The target is the anti-sigma F factor antagonist from Bacillota.

Target sequence: MNYKEERPMSLTYEIKHRNMVVRLDAEIDHHHAEEIRDKLDQLIDMNSIKVLIFDFSNTVFMDSSGIGVIMGRYRKMKQMGGDVGLIHVNDHIQRVLKLSGIYRLVKNYESIQDAIKRLV

Starting nanobody binder, numbered sequentially along the chain: EVQLVESGGGLVQAGGSLRLSCAASGFTFSEHAMYWYRQAPGKEREWVAAISIDNITRYADSVKGRFTISRDNSKNTVYLQMNSLKPEDTAVYYCNVIVLYSLFRDGKYWGQGTQVTVSS

Every structure and every effect on binding here is a computed prediction, not a measurement.

Is Asp54Thr, in the binder's CDR2, harmful or helpful?

Prediction: Very harmful, and the starting design stays ahead. Asp54 sits near the target's Asp25, one negative charge beside another. Threonine removes that pairing and only grazes the target's Ala26. Relieving a repulsion would ordinarily help, so these contacts do not explain the loss.

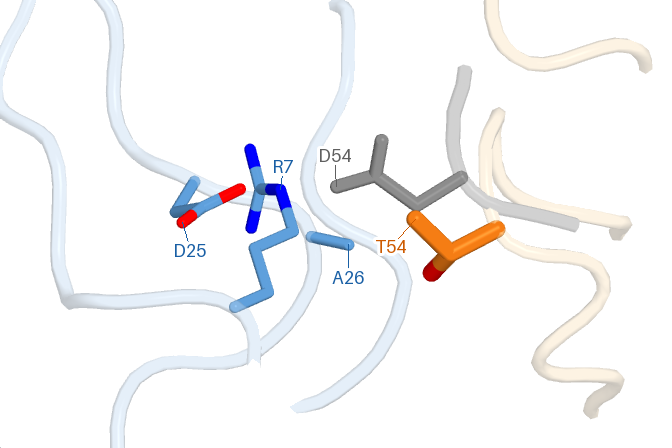
Asp54Thr near the target's Arg7, Asp25 and Ala26, with the old side chain gray, the new one orange and target residues blue. The close-ups each come from a single predicted structure, whose polar contacts are dashed; some don't hold up in repeat predictions, and the text doesn't count them.

True or false: the Asp54Trp mutant binds less tightly than the best design so far.

Prediction: True, far less tightly. This replacement also removes the negative charge near the target's Asp25, but the binder can no longer be placed on the target with confidence. Perhaps the large indole ring does not fit this part of CDR2.

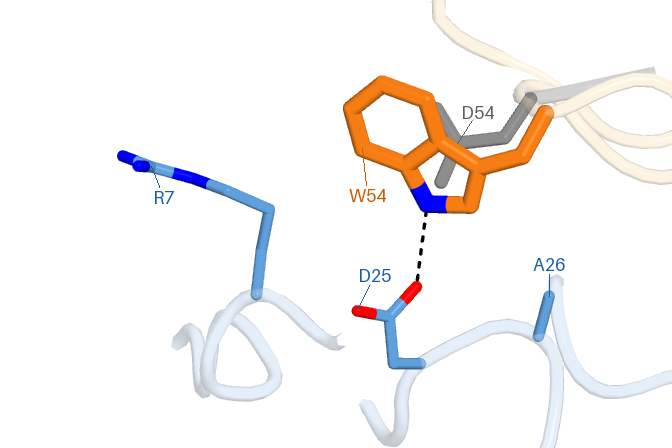
Asp54Trp with the target's Arg7, Asp25 and Ala26.

Does Arg105Asp, in CDR3, enhance affinity over the best design so far?

Prediction: No, affinity is greatly diminished. The binder's arginine brushes the target's Ile112 and Gln113, and aspartate does the same, so the contacts offer no explanation. One possibility is that reversing the charge, right beside the binder's own Asp106, unsettles the loop.

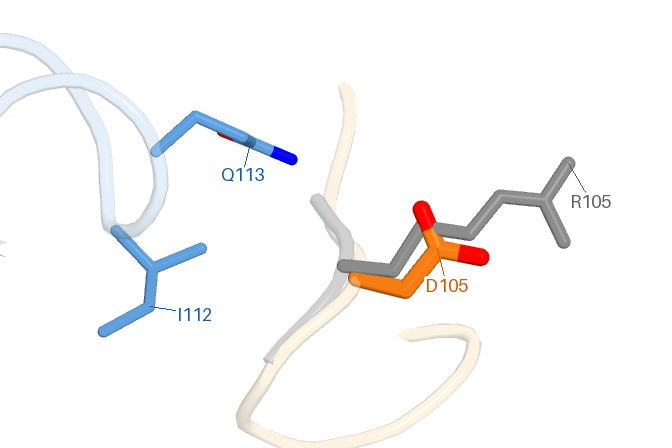
Arg105Asp with the target's Ile112 and Gln113.

After Ser102Leu, also in CDR3, how well does the nanobody bind?

Prediction: Probably much less well than before. Ser102 makes only glancing contact with the target's Glu14, and with leucine no reliable arrangement of the complex emerges. A larger, greasy side chain may be poorly suited to a spot beside a carboxylate.

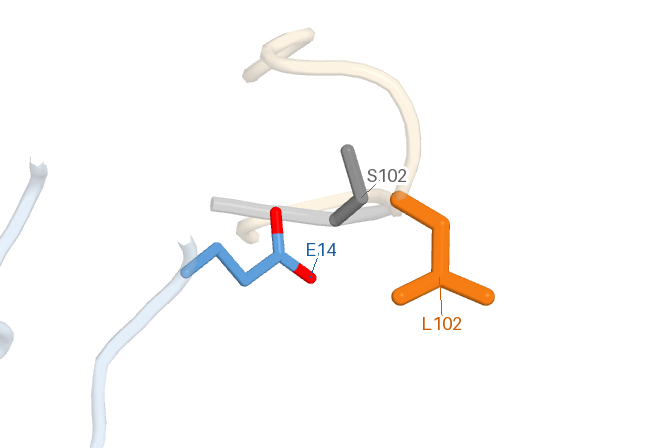
Ser102Leu with the target's Glu14.

With Glu31Asp in CDR1, would the binder hold the target more firmly?

Prediction: No, far less firmly. Glu31 just reaches the target's Arg23. Aspartate keeps the negative charge on a side chain one carbon shorter, yet the binder's position becomes uncertain. So faint an original contact does little to explain so large a loss.

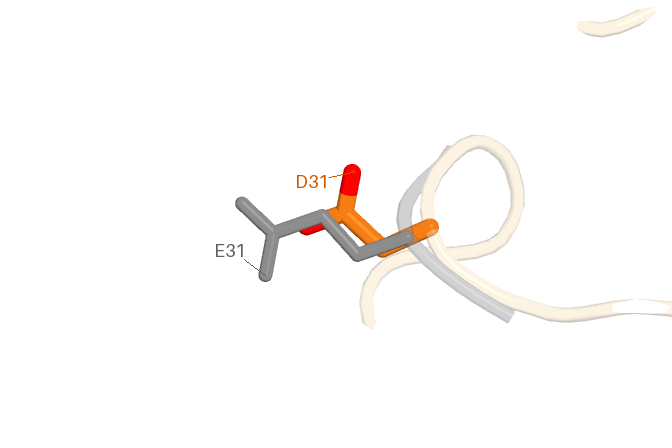
Glu31Asp, with no target residue close enough to be drawn.

What does Ile98Phe + Leu100Ser do to affinity?

Prediction: Affinity decreases sharply. In CDR3, Ile98 rests against the target's Ser57 and His88, while Leu100 lies against its Arg23. The mutant has no dependable binding mode. Phenylalanine might crowd the first site and serine might leave a gap at the second, but their effects cannot be separated.

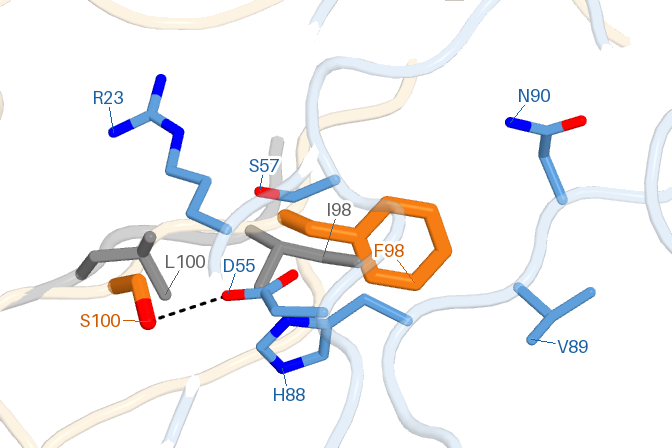
Ile98Phe + Leu100Ser among target residues including Arg23, Ser57 and His88.

Is Phe104Glu, in CDR3, harmful or helpful?

Prediction: Strongly harmful. The binder's Phe104 lies across the target's strand residues Glu14, Ile15, Lys16, Asn19 and Val21. Charged side chains have nonpolar stems, so even this mixed surface can support a ring. With glutamate the complex is no longer confidently modelled, plausibly because that broad, flat contact is gone.

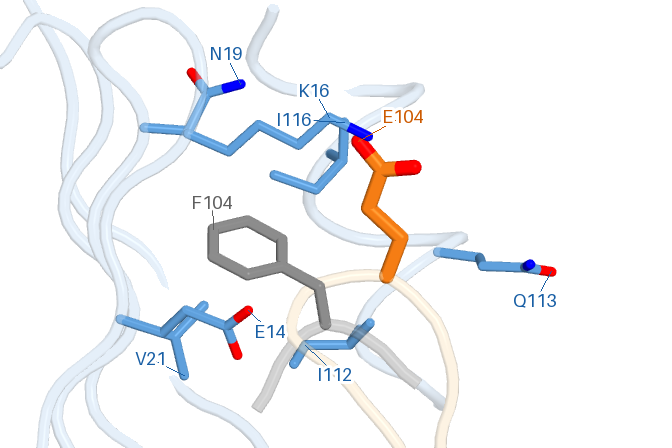
Phe104Glu among target residues including Glu14, Lys16, Asn19 and Val21.

True or false: the Ile56Leu + Phe104Trp mutant binds less tightly than the best design so far.

Prediction: True, and by a wide margin. Trp104 keeps the phenylalanine's contacts, adds the target's Met20, Ile112 and Ile116, and hydrogen-bonds to its Glu14. In CDR2, however, Ile56 lies against the target's Ala26, Glu27 and Val60, whereas leucine keeps only Glu27. The binder's Arg58 also loses its salt bridge to Glu27. The CDR2 losses may outweigh the new contacts, although neither replacement can be blamed alone.

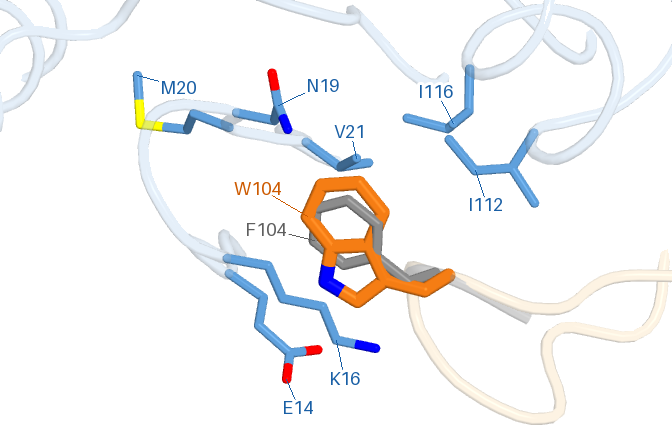
The Phe104Trp replacement among target residues including Glu14, Met20, Ile112 and Ile116.

Does Phe104Leu give higher affinity than the best design so far?

Prediction: No, much lower. Leucine is hydrophobic too, but the phenylalanine's contacts with the target's strands give way to an uncertain placement of the binder. This suggests that hydrophobicity is not enough, and that the ring's size and flatness matter.

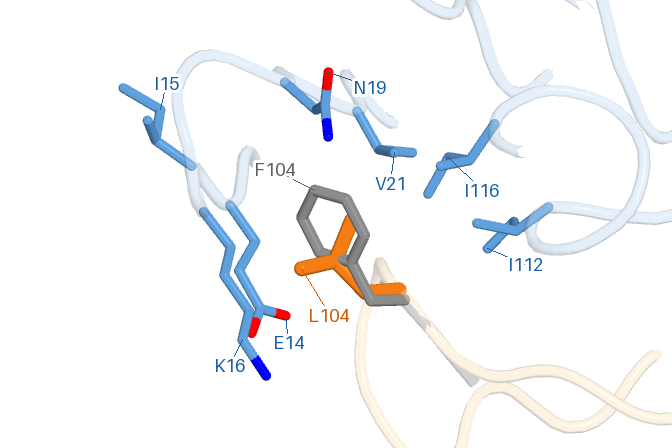
Phe104Leu among target residues including Glu14, Ile15, Lys16 and Val21.

How well does the nanobody bind after Arg105Phe?

Prediction: Probably far less well than before. Arginine's light contact with the target's Ile112 and Gln113 is exchanged for no trustworthy pose at all. Both an acidic and an aromatic replacement now fare badly here, so Arg105 may contribute through its charge or its effect on the loop, in ways the contacts do not show.

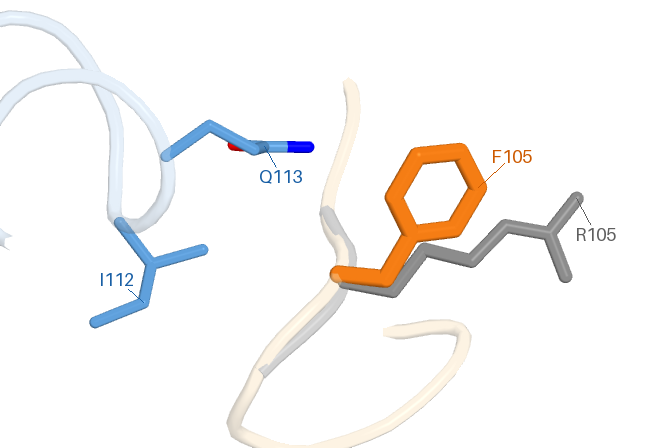
Arg105Phe with the target's Ile112 and Gln113.

Would Asp106Ser, in CDR3, give the binder a firmer hold?

Prediction: Yes, firmer, and this mutant becomes the best design so far. Asp106 hydrogen-bonds to the target's His88 and to the backbone of its Ile112, and presses against His88, Ser111 and Ile112. Serine keeps only the hydrogen bond to His88, so the gain does not come from added contacts at this position. A small, neutral hydroxyl may supply that bond without the cost of stripping water from a carboxylate.

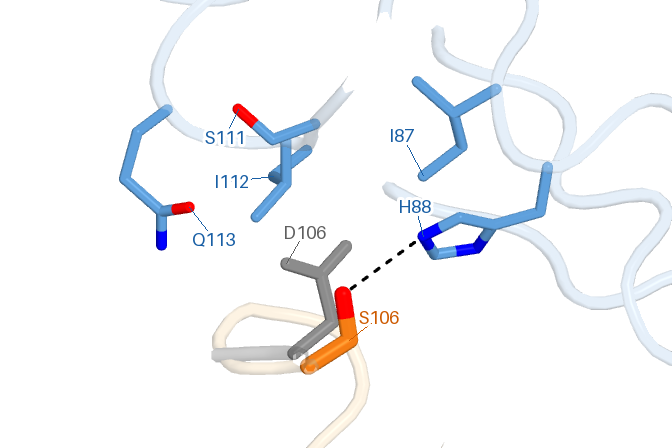
Asp106Ser among target residues including His88, Ser111 and Ile112.

With Ser106 carried forward, how does Leu103Ile affect affinity?

Prediction: Affinity falls steeply. Leu103, in CDR3, nestles against the target's Thr12, Tyr13, Glu14 and Val21, and makes a backbone hydrogen bond to Glu14. With isoleucine, where the binder sits is left in doubt. The two side chains are the same size, but isoleucine branches nearer the backbone, which could disturb both the fit and the hydrogen bond.

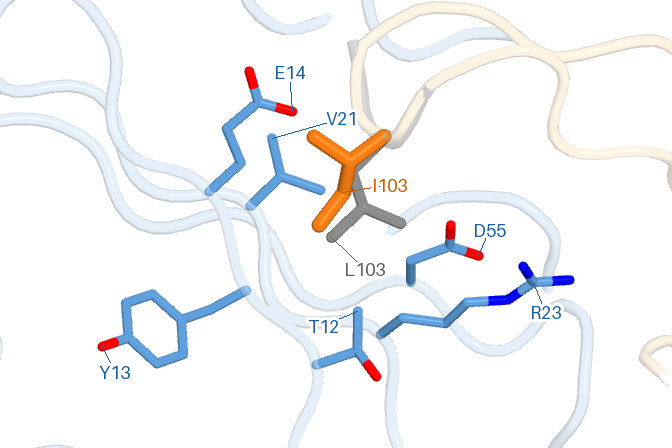
Leu103Ile among target residues including Thr12, Tyr13, Glu14 and Val21.

Is Thr28Ile, in CDR1, harmful or helpful?

Prediction: Neither, apparently, and the replacement is not kept. Neither threonine nor isoleucine makes lasting contact with the target, which is consistent with the lack of effect.

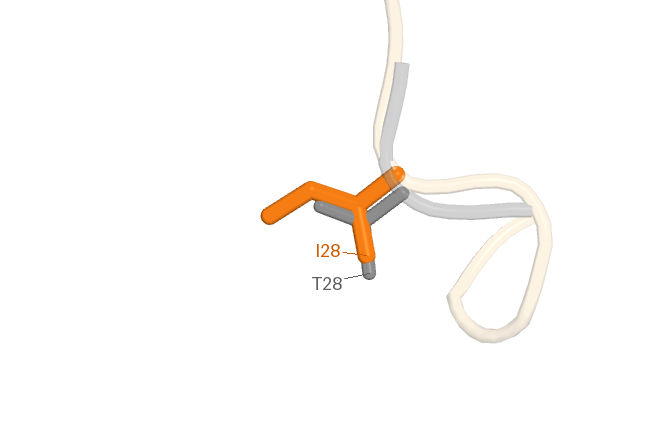
Thr28Ile, with no target residue near enough to appear.

True or false: the Ile53Arg + Leu100Gln mutant binds less tightly than the best design so far.

Prediction: True, much less tightly. Ile53, in CDR2, touches the target's Asn58 and makes a backbone hydrogen bond to it. Arginine still touches Asn58, but loses the bond and brings a positive charge near the target's Arg23. Gln100 trades leucine's contact with Arg23 for hydrogen bonds to the target's Asp55 and Ser57. Elsewhere, the binder's Ala33 meets Asn58 and its Leu103 meets Arg23, while its Ile56 leaves Ala26. Repulsion and lost contacts plausibly outweigh the gains, though the share of each replacement is unknown.

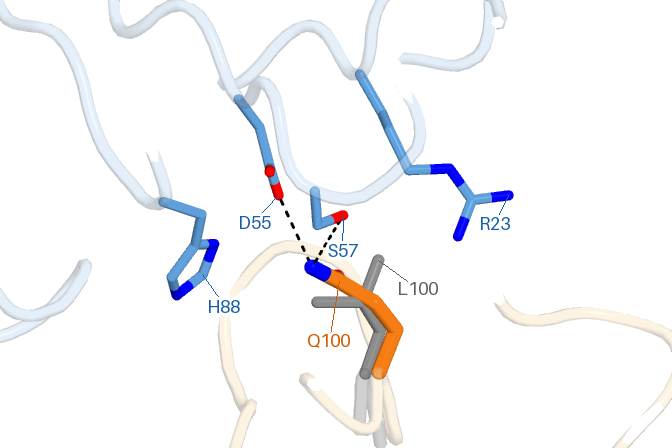
The Leu100Gln replacement with the target's Arg23, Asp55, Ser57 and His88.

Does the Phe104Arg mutant show enhanced affinity over the best design so far?

Prediction: No, affinity is severely diminished. In the Ser106 design, Phe104 covers the same strand residues as before and also reaches the target's Ile112. Arginine could in principle pair with the target's Glu14, but no convincing complex results. Like glutamate and leucine, it probably cannot stand in for an aromatic ring.

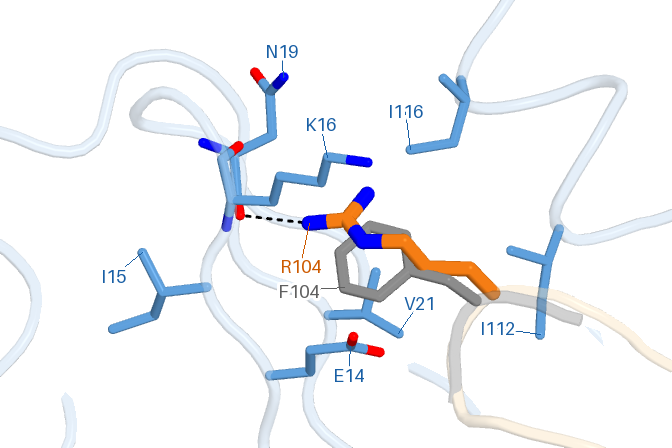
Phe104Arg among target residues including Glu14, Lys16, Val21 and Ile112.

After Glu31Asn + Asp54Ser, how well does the nanobody bind?

Prediction: Probably better than before, and both replacements are carried forward. Where Glu31 only skims the target's Arg23, Asn31 makes a backbone hydrogen bond to it. Ser54 grazes the target's Ala26, just as Asp54 does in the Ser106 design. The binder's Tyr35 also gains a hydrogen bond to the target's Asn90. The new bonds may explain the improvement, but neither replacement can be credited alone. Given the results with threonine and tryptophan, removing the charge at position 54 is no general recipe.

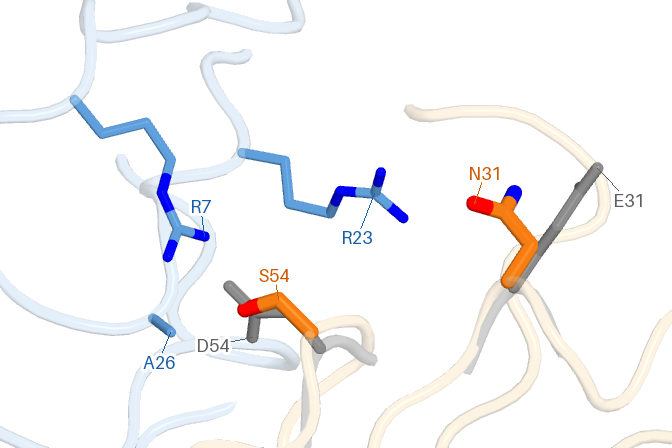
Glu31Asn + Asp54Ser with the target's Arg7, Arg23 and Ala26.

With Ala50Pro added in CDR2, would the binder grip the target more firmly?

Prediction: Yes, more firmly, and the replacement is kept. Alanine scarcely reaches the target's Val60, whereas proline sits against it, and the binder's Ser52 gives up its own contact with that valine. Proline's compact nonpolar ring probably fills this space better, and it may also stiffen the start of CDR2.

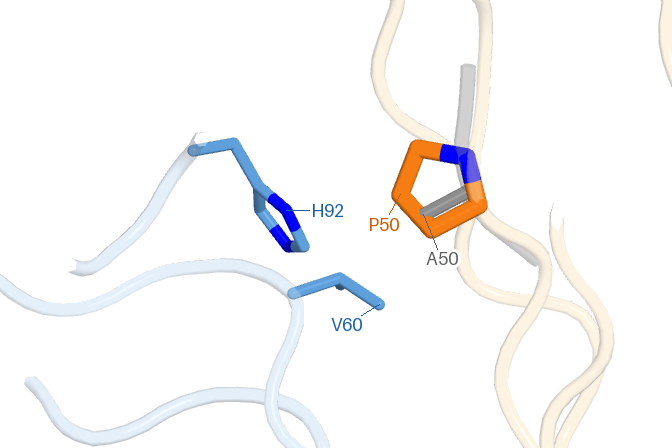
Ala50Pro with the target's Val60 and His92.

The best design overall carries Glu31Asn + Ala50Pro + Asp54Ser + Asp106Ser. It is predicted to bind far better than the starting nanobody, with a confidently modelled interface.

Final sequence: EVQLVESGGGLVQAGGSLRLSCAASGFTFSNHAMYWYRQAPGKEREWVAPISISNITRYADSVKGRFTISRDNSKNTVYLQMNSLKPEDTAVYYCNVIVLYSLFRSGKYWGQGTQVTVSS

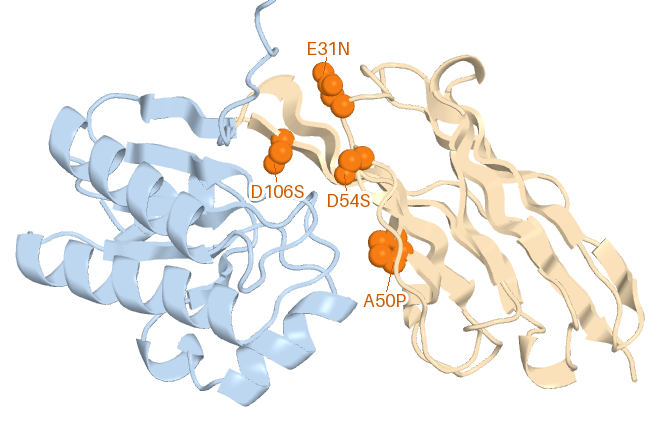
The whole final complex, with the target pale blue, the binder pale orange and the side chains that differ from the start shown as orange spheres.

What, then, does this target want from a binder? Along its strands, the predictions favor closely fitted hydrophobic side chains from CDR3: leucine at 103 against Thr12, Tyr13, Glu14 and Val21, and phenylalanine at 104 across Glu14 to Lys16, Asn19, Val21 and Ile112. The binder's Ile98 and Leu100 extend that surface to the target's Ser57, His88 and Arg23.

At the target's loops, they favor the binder's Pro50 and Ile56 against Val60, its Arg58 in a salt bridge with Glu27, and its Ile53 hydrogen-bonded through the backbone to Asn58. The binder's Tyr35 bonds to the target's Ser57 and Asn90, and its framework Trp47 rests on Asp91 and His92. Small, neutral polar residues are favored at binder position 106, next to the target's His88, and as the pair Asn31 and Ser54.

The predictions argue against isoleucine at binder position 103, charged or aliphatic replacements for Phe104, threonine or tryptophan at 54, and aspartate at 31. They also favor keeping Ser102 and Arg105, despite how lightly these touch the target. Extra contacts are no guarantee of better predicted binding, especially when CDR2 loses part of its hold.